The target is the endoribonuclease YoeB from Oribacterium sinus.

Target sequence: MYELKFTKQASKDYKKALQSNLKDIFEKILDELEQNPYQPPTEKLLGYPIPTFSKRVNIKHRIVYNVDNENNVVKILSMWSHYETI

Starting nanobody, numbered sequentially along the chain like the target: EVQLQASGGGLVQPGGSLRLSCAASGIIDDKALLSWYRQAPGKQREVVATIARNGLPIYQDSVEGRFTISRDMAKNTVYLQMNSLKPEDTAVYFCNAYDPASGIVDYWGQGTQVTVSS

Structure prediction before any mutation:
Amino acid sequence: MYELKFTKQASKDYKKALQSNLKDIFEKILDELEQNPYQPPTEKLLGYPIPTFSKRVNIKHRIVYNVDNENNVVKILSMWSHYETI
Amino acid sequence: EVQLQASGGGLVQPGGSLRLSCAASGIIDDKALLSWYRQAPGKQREVVATIARNGLPIYQDSVEGRFTISRDMAKNTVYLQMNSLKPEDTAVYFCNAYDPASGIVDYWGQGTQVTVSS
């Protein structure tokens, strides 16, 4: 089981999530990340100094995080990342 | 079943302070999100402050720096320290426990009235 930690940006994003109708799906994904941050579906992001991943929340939002396996920590970098709607 | 009771409201002048308490009557999972909401007359209920995962305090922009949410695990009580109160803070304040482990059930208590008026 992993401990979640939140950056300053992720904390601002979490505020938006808690005020939205998406609260339930965000909390469900955070539970999944605590249990197994490698659980599919997840996308590995290139260009980061440590392993960094994205999990899709819906067609518009993603949670971006990295994983420290030595300390069993998942660091949430953002939770309100935008993608263009199809 | 969890029951929540908010207390500590009252009439206070602008710039004043109040401390709200929310006592729980049951076991709240340590993964539950503990929040204070408020509802002004004719408006929708809005989240004011939350103790999120790992004890992360999250505040609405309009109260950040003025309000402090905290929890006393031994007393099973959540607090909201409200400083520098403004007339727009006038509302009924509710505490809430959101427990995703119990099937995503919100527990609500009766609210406590906060009135900020000169």

Every structure and outcome here comes from computational prediction and assessment of the binding interface, not from measurement.

The first mutant, P57L/I58L in CDR2, is a better predicted binder than the start and becomes the best design so far. The starting nanobody cannot be placed reliably on the target. Now its Leu58 lies against a helical patch formed by the target's Ser11, Tyr14 and Lys15, while Leu57 makes no lasting contact. Leucine plausibly suits the aromatic ring and lysine's hydrocarbon stem, but removing the proline may also free the backbone.

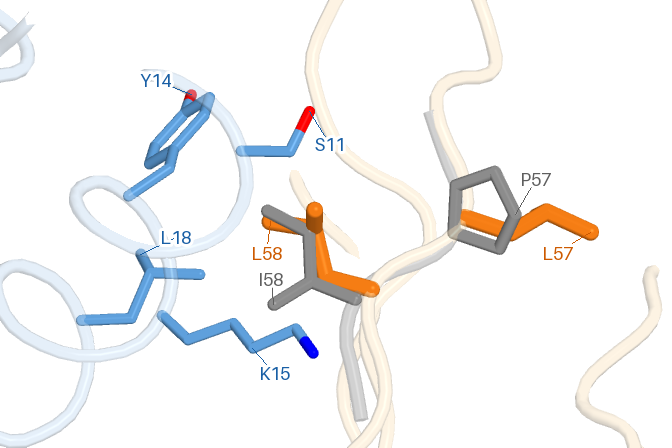
P57L/I58L near target Ser11, Tyr14, Lys15 and Leu18, with old side chains in gray, new ones in orange and target residues in blue. Here and below, any dashes link polar atoms that lie close in one sampled model; the discussion ignores those that don't recur across predictions.

L58M/N96L is predicted to destabilize the complex severely, so we drop it. The binder's Leu58 had been resting on that helix, and Asn96 in CDR3 grazed the target's Lys23. With a more flexible methionine and a nonpolar leucine in their places, no reliable binding arrangement emerges. Either swap could be responsible.

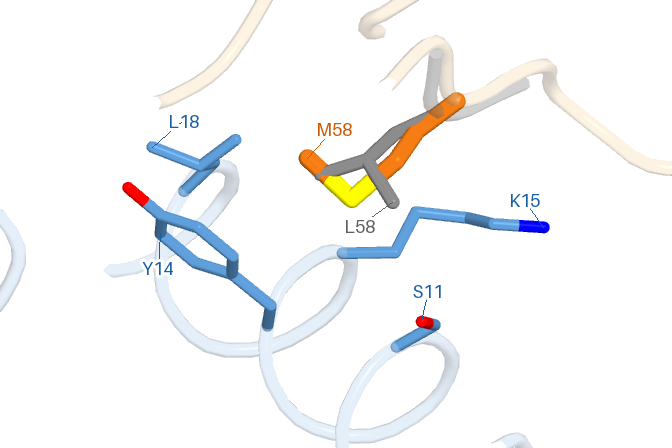
L58M beside target Ser11, Tyr14, Lys15 and Leu18.

L33N/R53F gives a far poorer predicted binder and is also discarded. Leu33 in CDR1 leaned on the target's Glu27. Arg53 in CDR2 formed salt bridges to target Glu27, Asp31 and Glu34, hydrogen-bonded to the Glu27 backbone and pressed against Leu30. Phenylalanine offers no charge to this acidic stretch of helix, which may help explain why the mutant's position becomes uncertain.

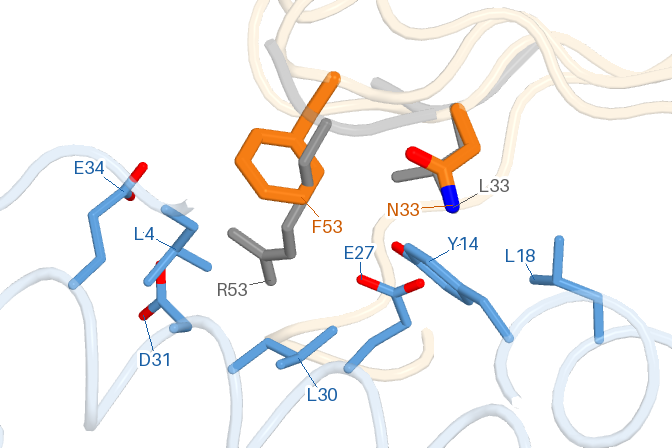
L33N/R53F, laid onto the earlier design's pose, near target Glu27, Leu30, Asp31 and Glu34.

With K31R/P100A, the complex is predicted to be stabilized, and we keep both swaps. In CDR1, Lys31 brushed the target's Met1 and Glu34, and arginine brushes Asp31 as well. In CDR3, Ala100 touches target Glu27 more lightly than proline did, while the binder's Ile104 settles against target Asp24. Perhaps the loop sits better without proline, although arginine's reach toward the acids could also contribute.

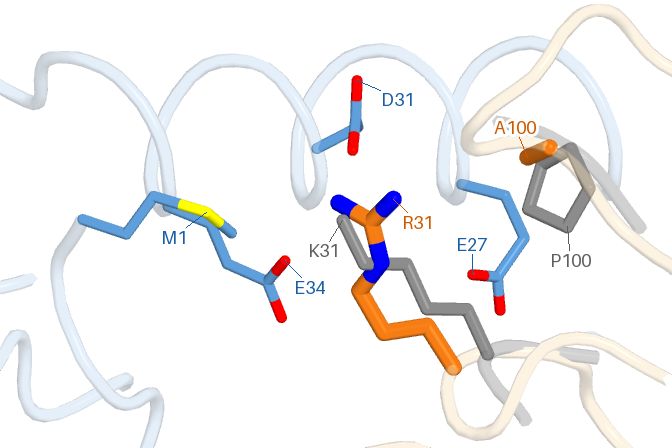
K31R/P100A near target Met1, Glu27, Asp31 and Glu34.

L56Y/Y98W is a much poorer predicted binder than the best design so far, and we leave it behind. Leu56 in CDR2 nestled against the target's Phe6 and Tyr14. Tyrosine keeps Phe6 and hydrogen-bonds to target Ser11, but loses Tyr14, and the binder's Leu58 slips off target Lys15. In CDR3, tryptophan preserves Tyr98's contacts with target Lys23 and Glu27 and its hydrogen bond to Asp24. The visible losses therefore suggest crowding at position 56.

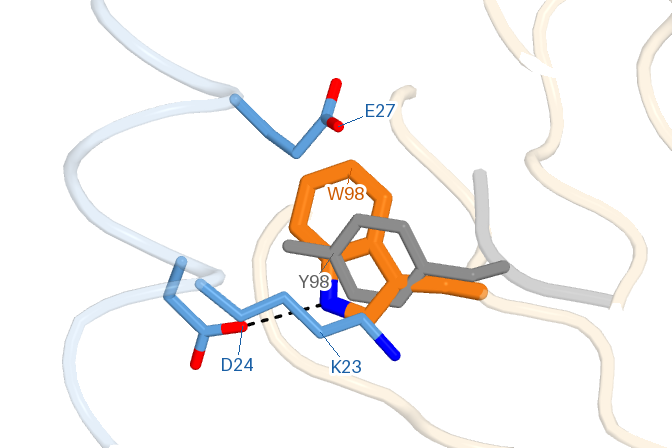
Y98W beside target Lys23, Asp24 and Glu27.

R31K/Y98W/A100Y is predicted to destabilize the complex and is not kept. Lys31 loses arginine's light contacts, and Tyr100 only skims the target's Glu27 and Asp31. Trp98 covers target Lys23, Asp24 and Glu27, this time without the hydrogen bond, and the binder's Ile104 leaves Asp24. The extra bulk in CDR3 seems to buy little.

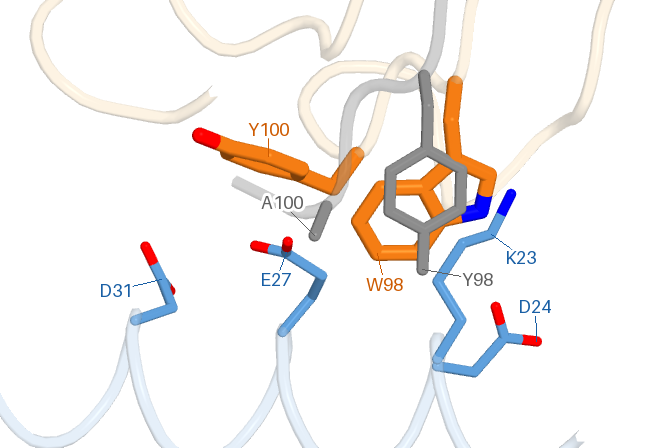
Y98W/A100Y near target Lys23, Asp24, Glu27 and Asp31.

For L33E/T50R/Y98L, the prediction is a far poorer binder with no dependable placement, so we move on without it. Position 33 puts a negative charge where leucine met the target's Glu27. Position 50 in CDR2 puts a long, charged arginine where threonine met target Leu18. And Leu98 cannot make tyrosine's hydrogen bond to target Asp24. Any of these could hurt.

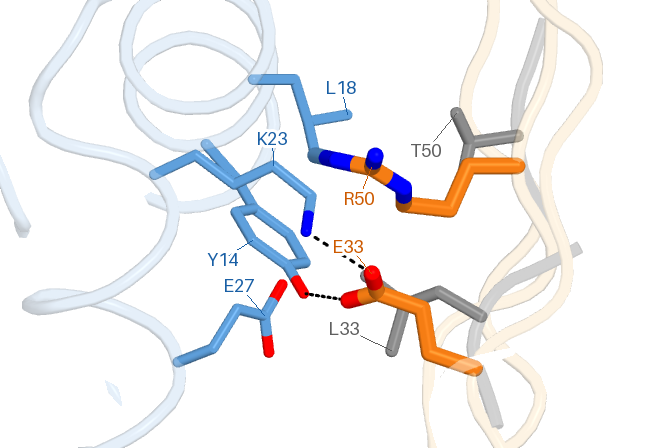
L33E/T50R near target Tyr14, Leu18, Lys23 and Glu27.

D29S/S102G/V105L is predicted to stabilize the complex, making it the best design so far. None of these positions, in CDR1 and CDR3, contacts the target consistently before or after. Elsewhere, the binder's Arg31 gains a salt bridge to target Glu34, and Ala100 closes in on target Glu27. The benefit looks indirect, perhaps through loop shape or the removal of a negative charge.

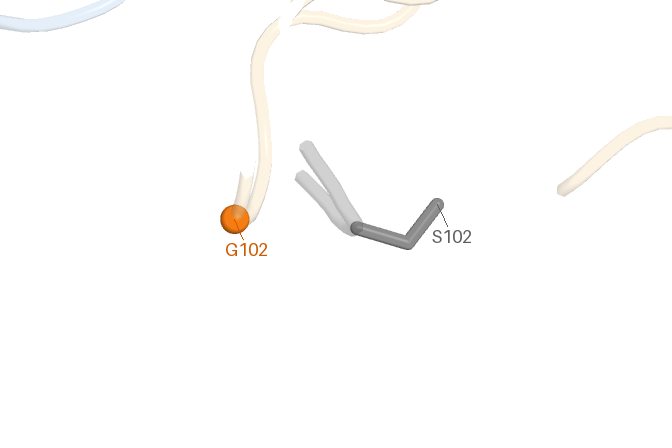
S102G, with no target residue close enough to be drawn.

D99L/A100V in CDR3 yields a better predicted binder, and we carry both swaps forward. Where alanine reached only the target's Glu27, valine also reaches Lys28 and Asp31. Position 99 stays clear of the target with either residue, though it sheds another negative charge. The added packing is a tempting explanation, but this mutant cannot separate the two swaps.

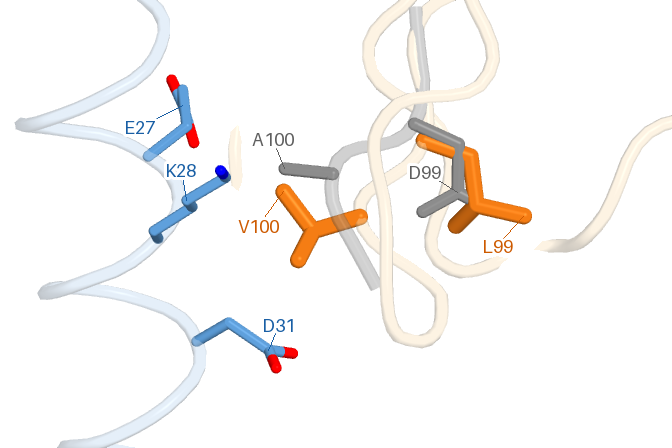
D99L/A100V near target Glu27, Lys28 and Asp31.

R31I/L33V in CDR1 is a poorer predicted binder and is set aside. By now Arg31 forms salt bridges to both Asp31 and Glu34 of the target, and isoleucine loses them. The shorter Val33 trades leucine's firm contact with target Glu27 for glancing ones with Tyr14, Leu18 and Glu27. The binder's Asn96 gains a hydrogen bond to target Lys23, and Tyr98 moves against Asp24, but these apparently do not compensate.

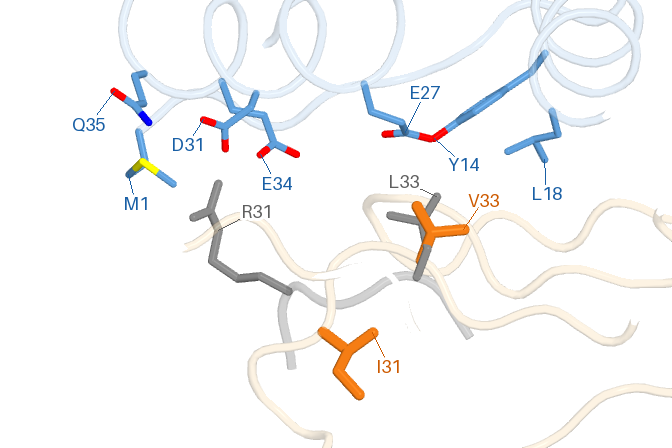
R31I/L33V near target Tyr14, Leu18, Glu27, Asp31 and Glu34.

D30S/N54G/D106N leaves predicted stability essentially unchanged, and the best design so far stands. Binder positions 30 and 106 remain away from the target. Asn54 in CDR2 hydrogen-bonded to Glu3 and the Leu4 backbone on a target strand. Glycine only grazes Leu4, while the binder's Arg53 moves against that residue. Those hydrogen bonds appear dispensable here, and removing acidic residues evidently does not always help.

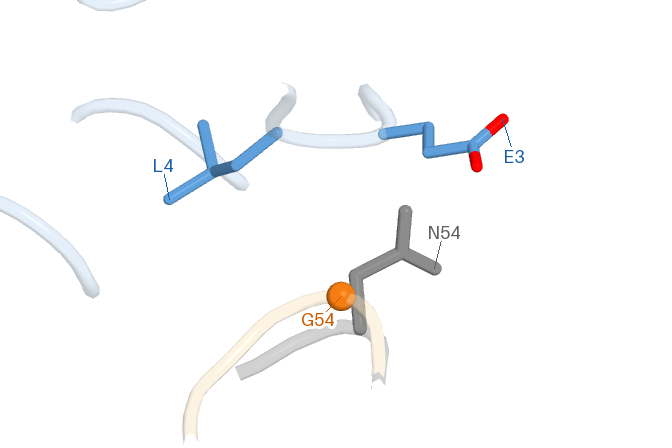
N54G beside target Glu3 and Leu4.

T50I/Y59V/N96D is predicted to destabilize the complex greatly, so it goes no further. Locally, little changes: Ile50 still meets the target's Leu18, Val59 keeps the backbone hydrogen bond to Lys15, and Asp96 still grazes Lys23. The losses are in the nanobody's framework, where Arg45 and Val47 give up backbone hydrogen bonds to target Gln19, and Val47 comes off Leu18. The contacts do not reveal which swap disturbs them.

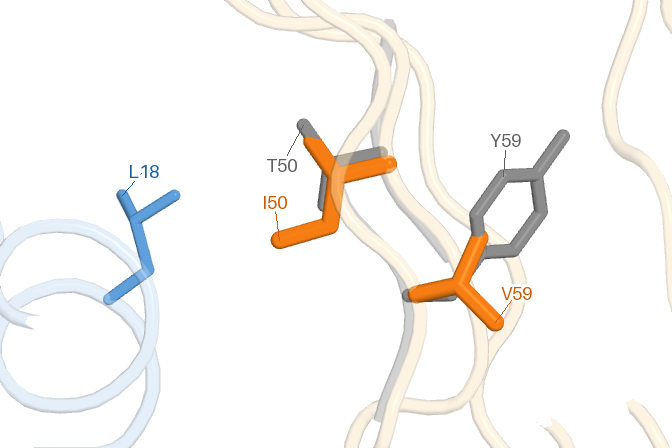
T50I/Y59V near target Leu18.

V100A/D106N is about as good a predicted binder as the best design so far, which we retain. Ala100 keeps the target's Glu27 but loses Lys28 and Asp31, and the binder's Arg53 loses its salt bridge to Asp31. Position 106 again stays out of contact. Valine's extra reach thus seems to matter little, hinting that D99L contributed to the earlier gain.

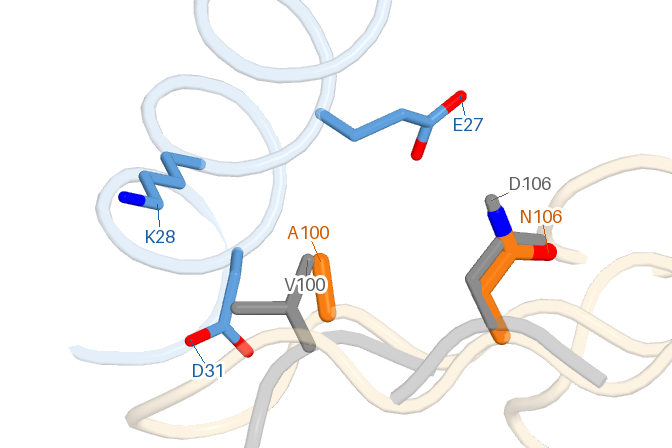
V100A/D106N near target Glu27, Lys28 and Asp31.

A far poorer predicted binder results from R53Y/Y98P/V100N, and we reject it. Tyr53 lies against the target's Leu4, Phe6 and Leu30 and hydrogen-bonds to Asp31 and the Glu27 backbone, but arginine's salt bridges are gone. Pro98 retains only a faint contact with target Glu27, and Asn100 disengages. The binder's Arg31 also loses target Asp31, and Ile104 loses Lys28. The new packing apparently cannot offset so many losses along this helix.

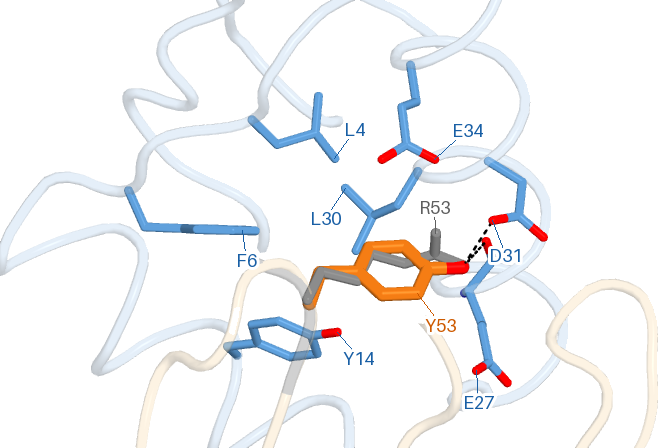
R53Y among target Leu4, Phe6, Glu27, Leu30, Asp31 and Glu34.

R31S/R53T is predicted to destabilize the complex sharply and is not adopted. Both arginines had paired with the target's acidic patch. Ser31 now has no lasting contact, Thr53 rests only on target Leu4, and the binder's Asn54 loses its hydrogen bond to Glu3. Short, neutral side chains presumably lack both the reach and the charge this patch calls for.

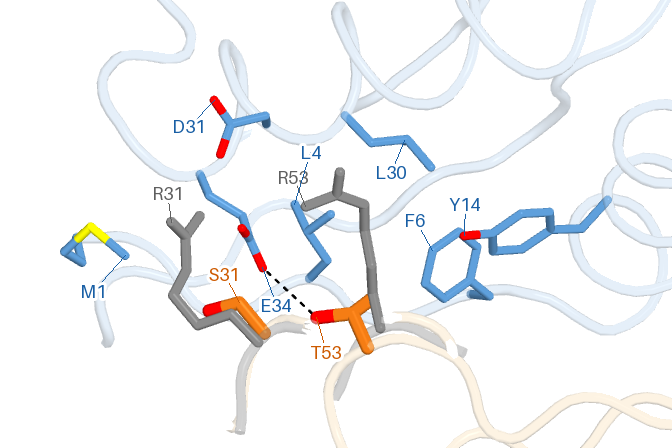
R31S/R53T near target Leu4, Leu30, Asp31 and Glu34.

L33F/A52P/R53N makes a much poorer predicted binder, with no trustworthy position on the target, and we discard it. Phenylalanine adds bulk where leucine met target Glu27, and proline constrains CDR2 where alanine sat against target Tyr14. Asn53 removes the positive charge. Every mutant lacking Arg53 has fared badly, though each carries other swaps too.

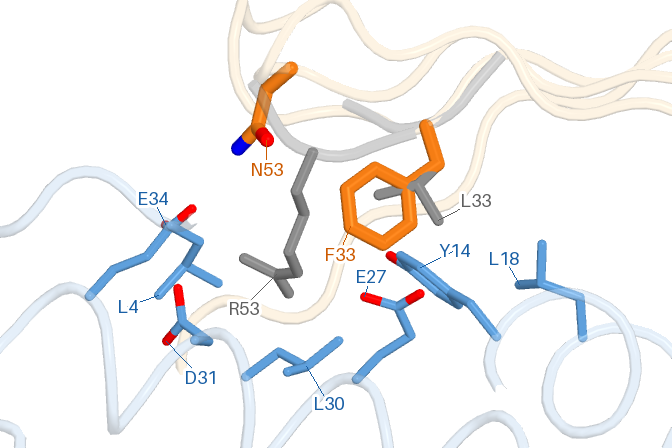
L33F/A52P/R53N, laid onto the earlier design's pose with positions 33 and 53 shown, near target Tyr14, Glu27, Asp31 and Glu34.

With L56F/Y98F, the complex is predicted to be strongly destabilized, so neither swap stays. Phe56 touches the target's Phe6 and Ser11 but, like tyrosine before it, loses Tyr14. Phe98 covers target Lys23, Asp24 and Glu27, yet lacks the hydroxyl that bonded to Asp24. The binder's Asn54 also leaves target Glu3. New contacts from binder Arg53 to target Glu34 and from binder Asn96 to target Lys23 seem insufficient to make up for this.

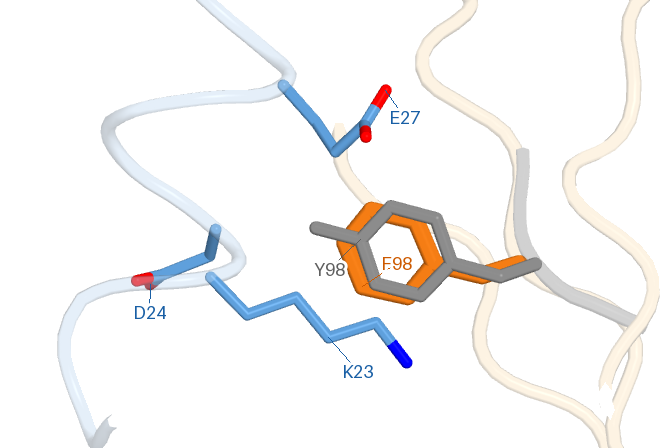
Y98F beside target Lys23, Asp24 and Glu27.

The best design overall is the one reached with D99L/A100V. Relative to the start it carries D29S/K31R/P57L/I58L/D99L/P100V/S102G/V105L, and it is a far better predicted binder with a confidently modelled interface.

Final sequence: EVQLQASGGGLVQPGGSLRLSCAASGIISDRALLSWYRQAPGKQREVVATIARNGLLLYQDSVEGRFTISRDMAKNTVYLQMNSLKPEDTAVYFCNAYLVAGGILDYWGQGTQVTVSS

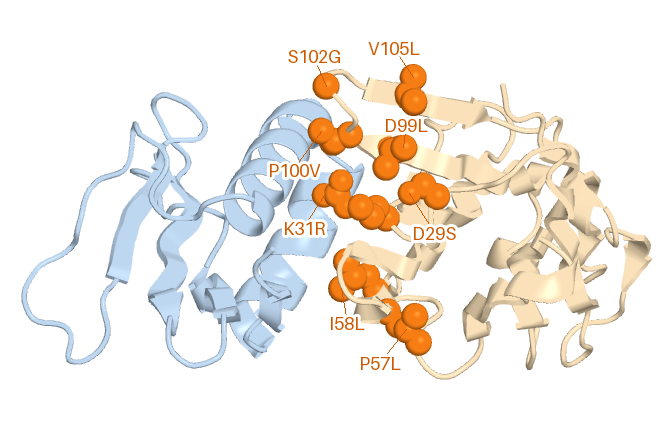
The final complex, with the target in pale blue, the binder in pale orange and side chains that differ from the start as orange spheres.

So what does YoeB want from a binder? Bearing in mind that the swaps came in groups, the predictions favor long, positive side chains facing its Glu27, Asp31 and Glu34, supplied by the binder's Arg53 and Arg31. They favor leucines at binder positions 56 and 58 against the target's Phe6, Ser11, Tyr14 and Lys15, with compact Ala52 and Thr50 meeting target Tyr14 and Leu18. Along target Lys23 to Lys28, they favor the binder's Tyr98 for its ring and hydroxyl, supported by Leu33, Ile104 and either alanine or valine at 100.

The modelled framework contributes too: Arg45 and Val47 make backbone hydrogen bonds to target Gln19, Tyr37 bonds to target Lys23, and Asp61 and Glu64 pair with target Lys15. The predictions argue against neutralizing the two arginines that face the acidic patch, putting aromatic rings at binder position 56, or loosening the framework's hold on target Leu18 and Gln19.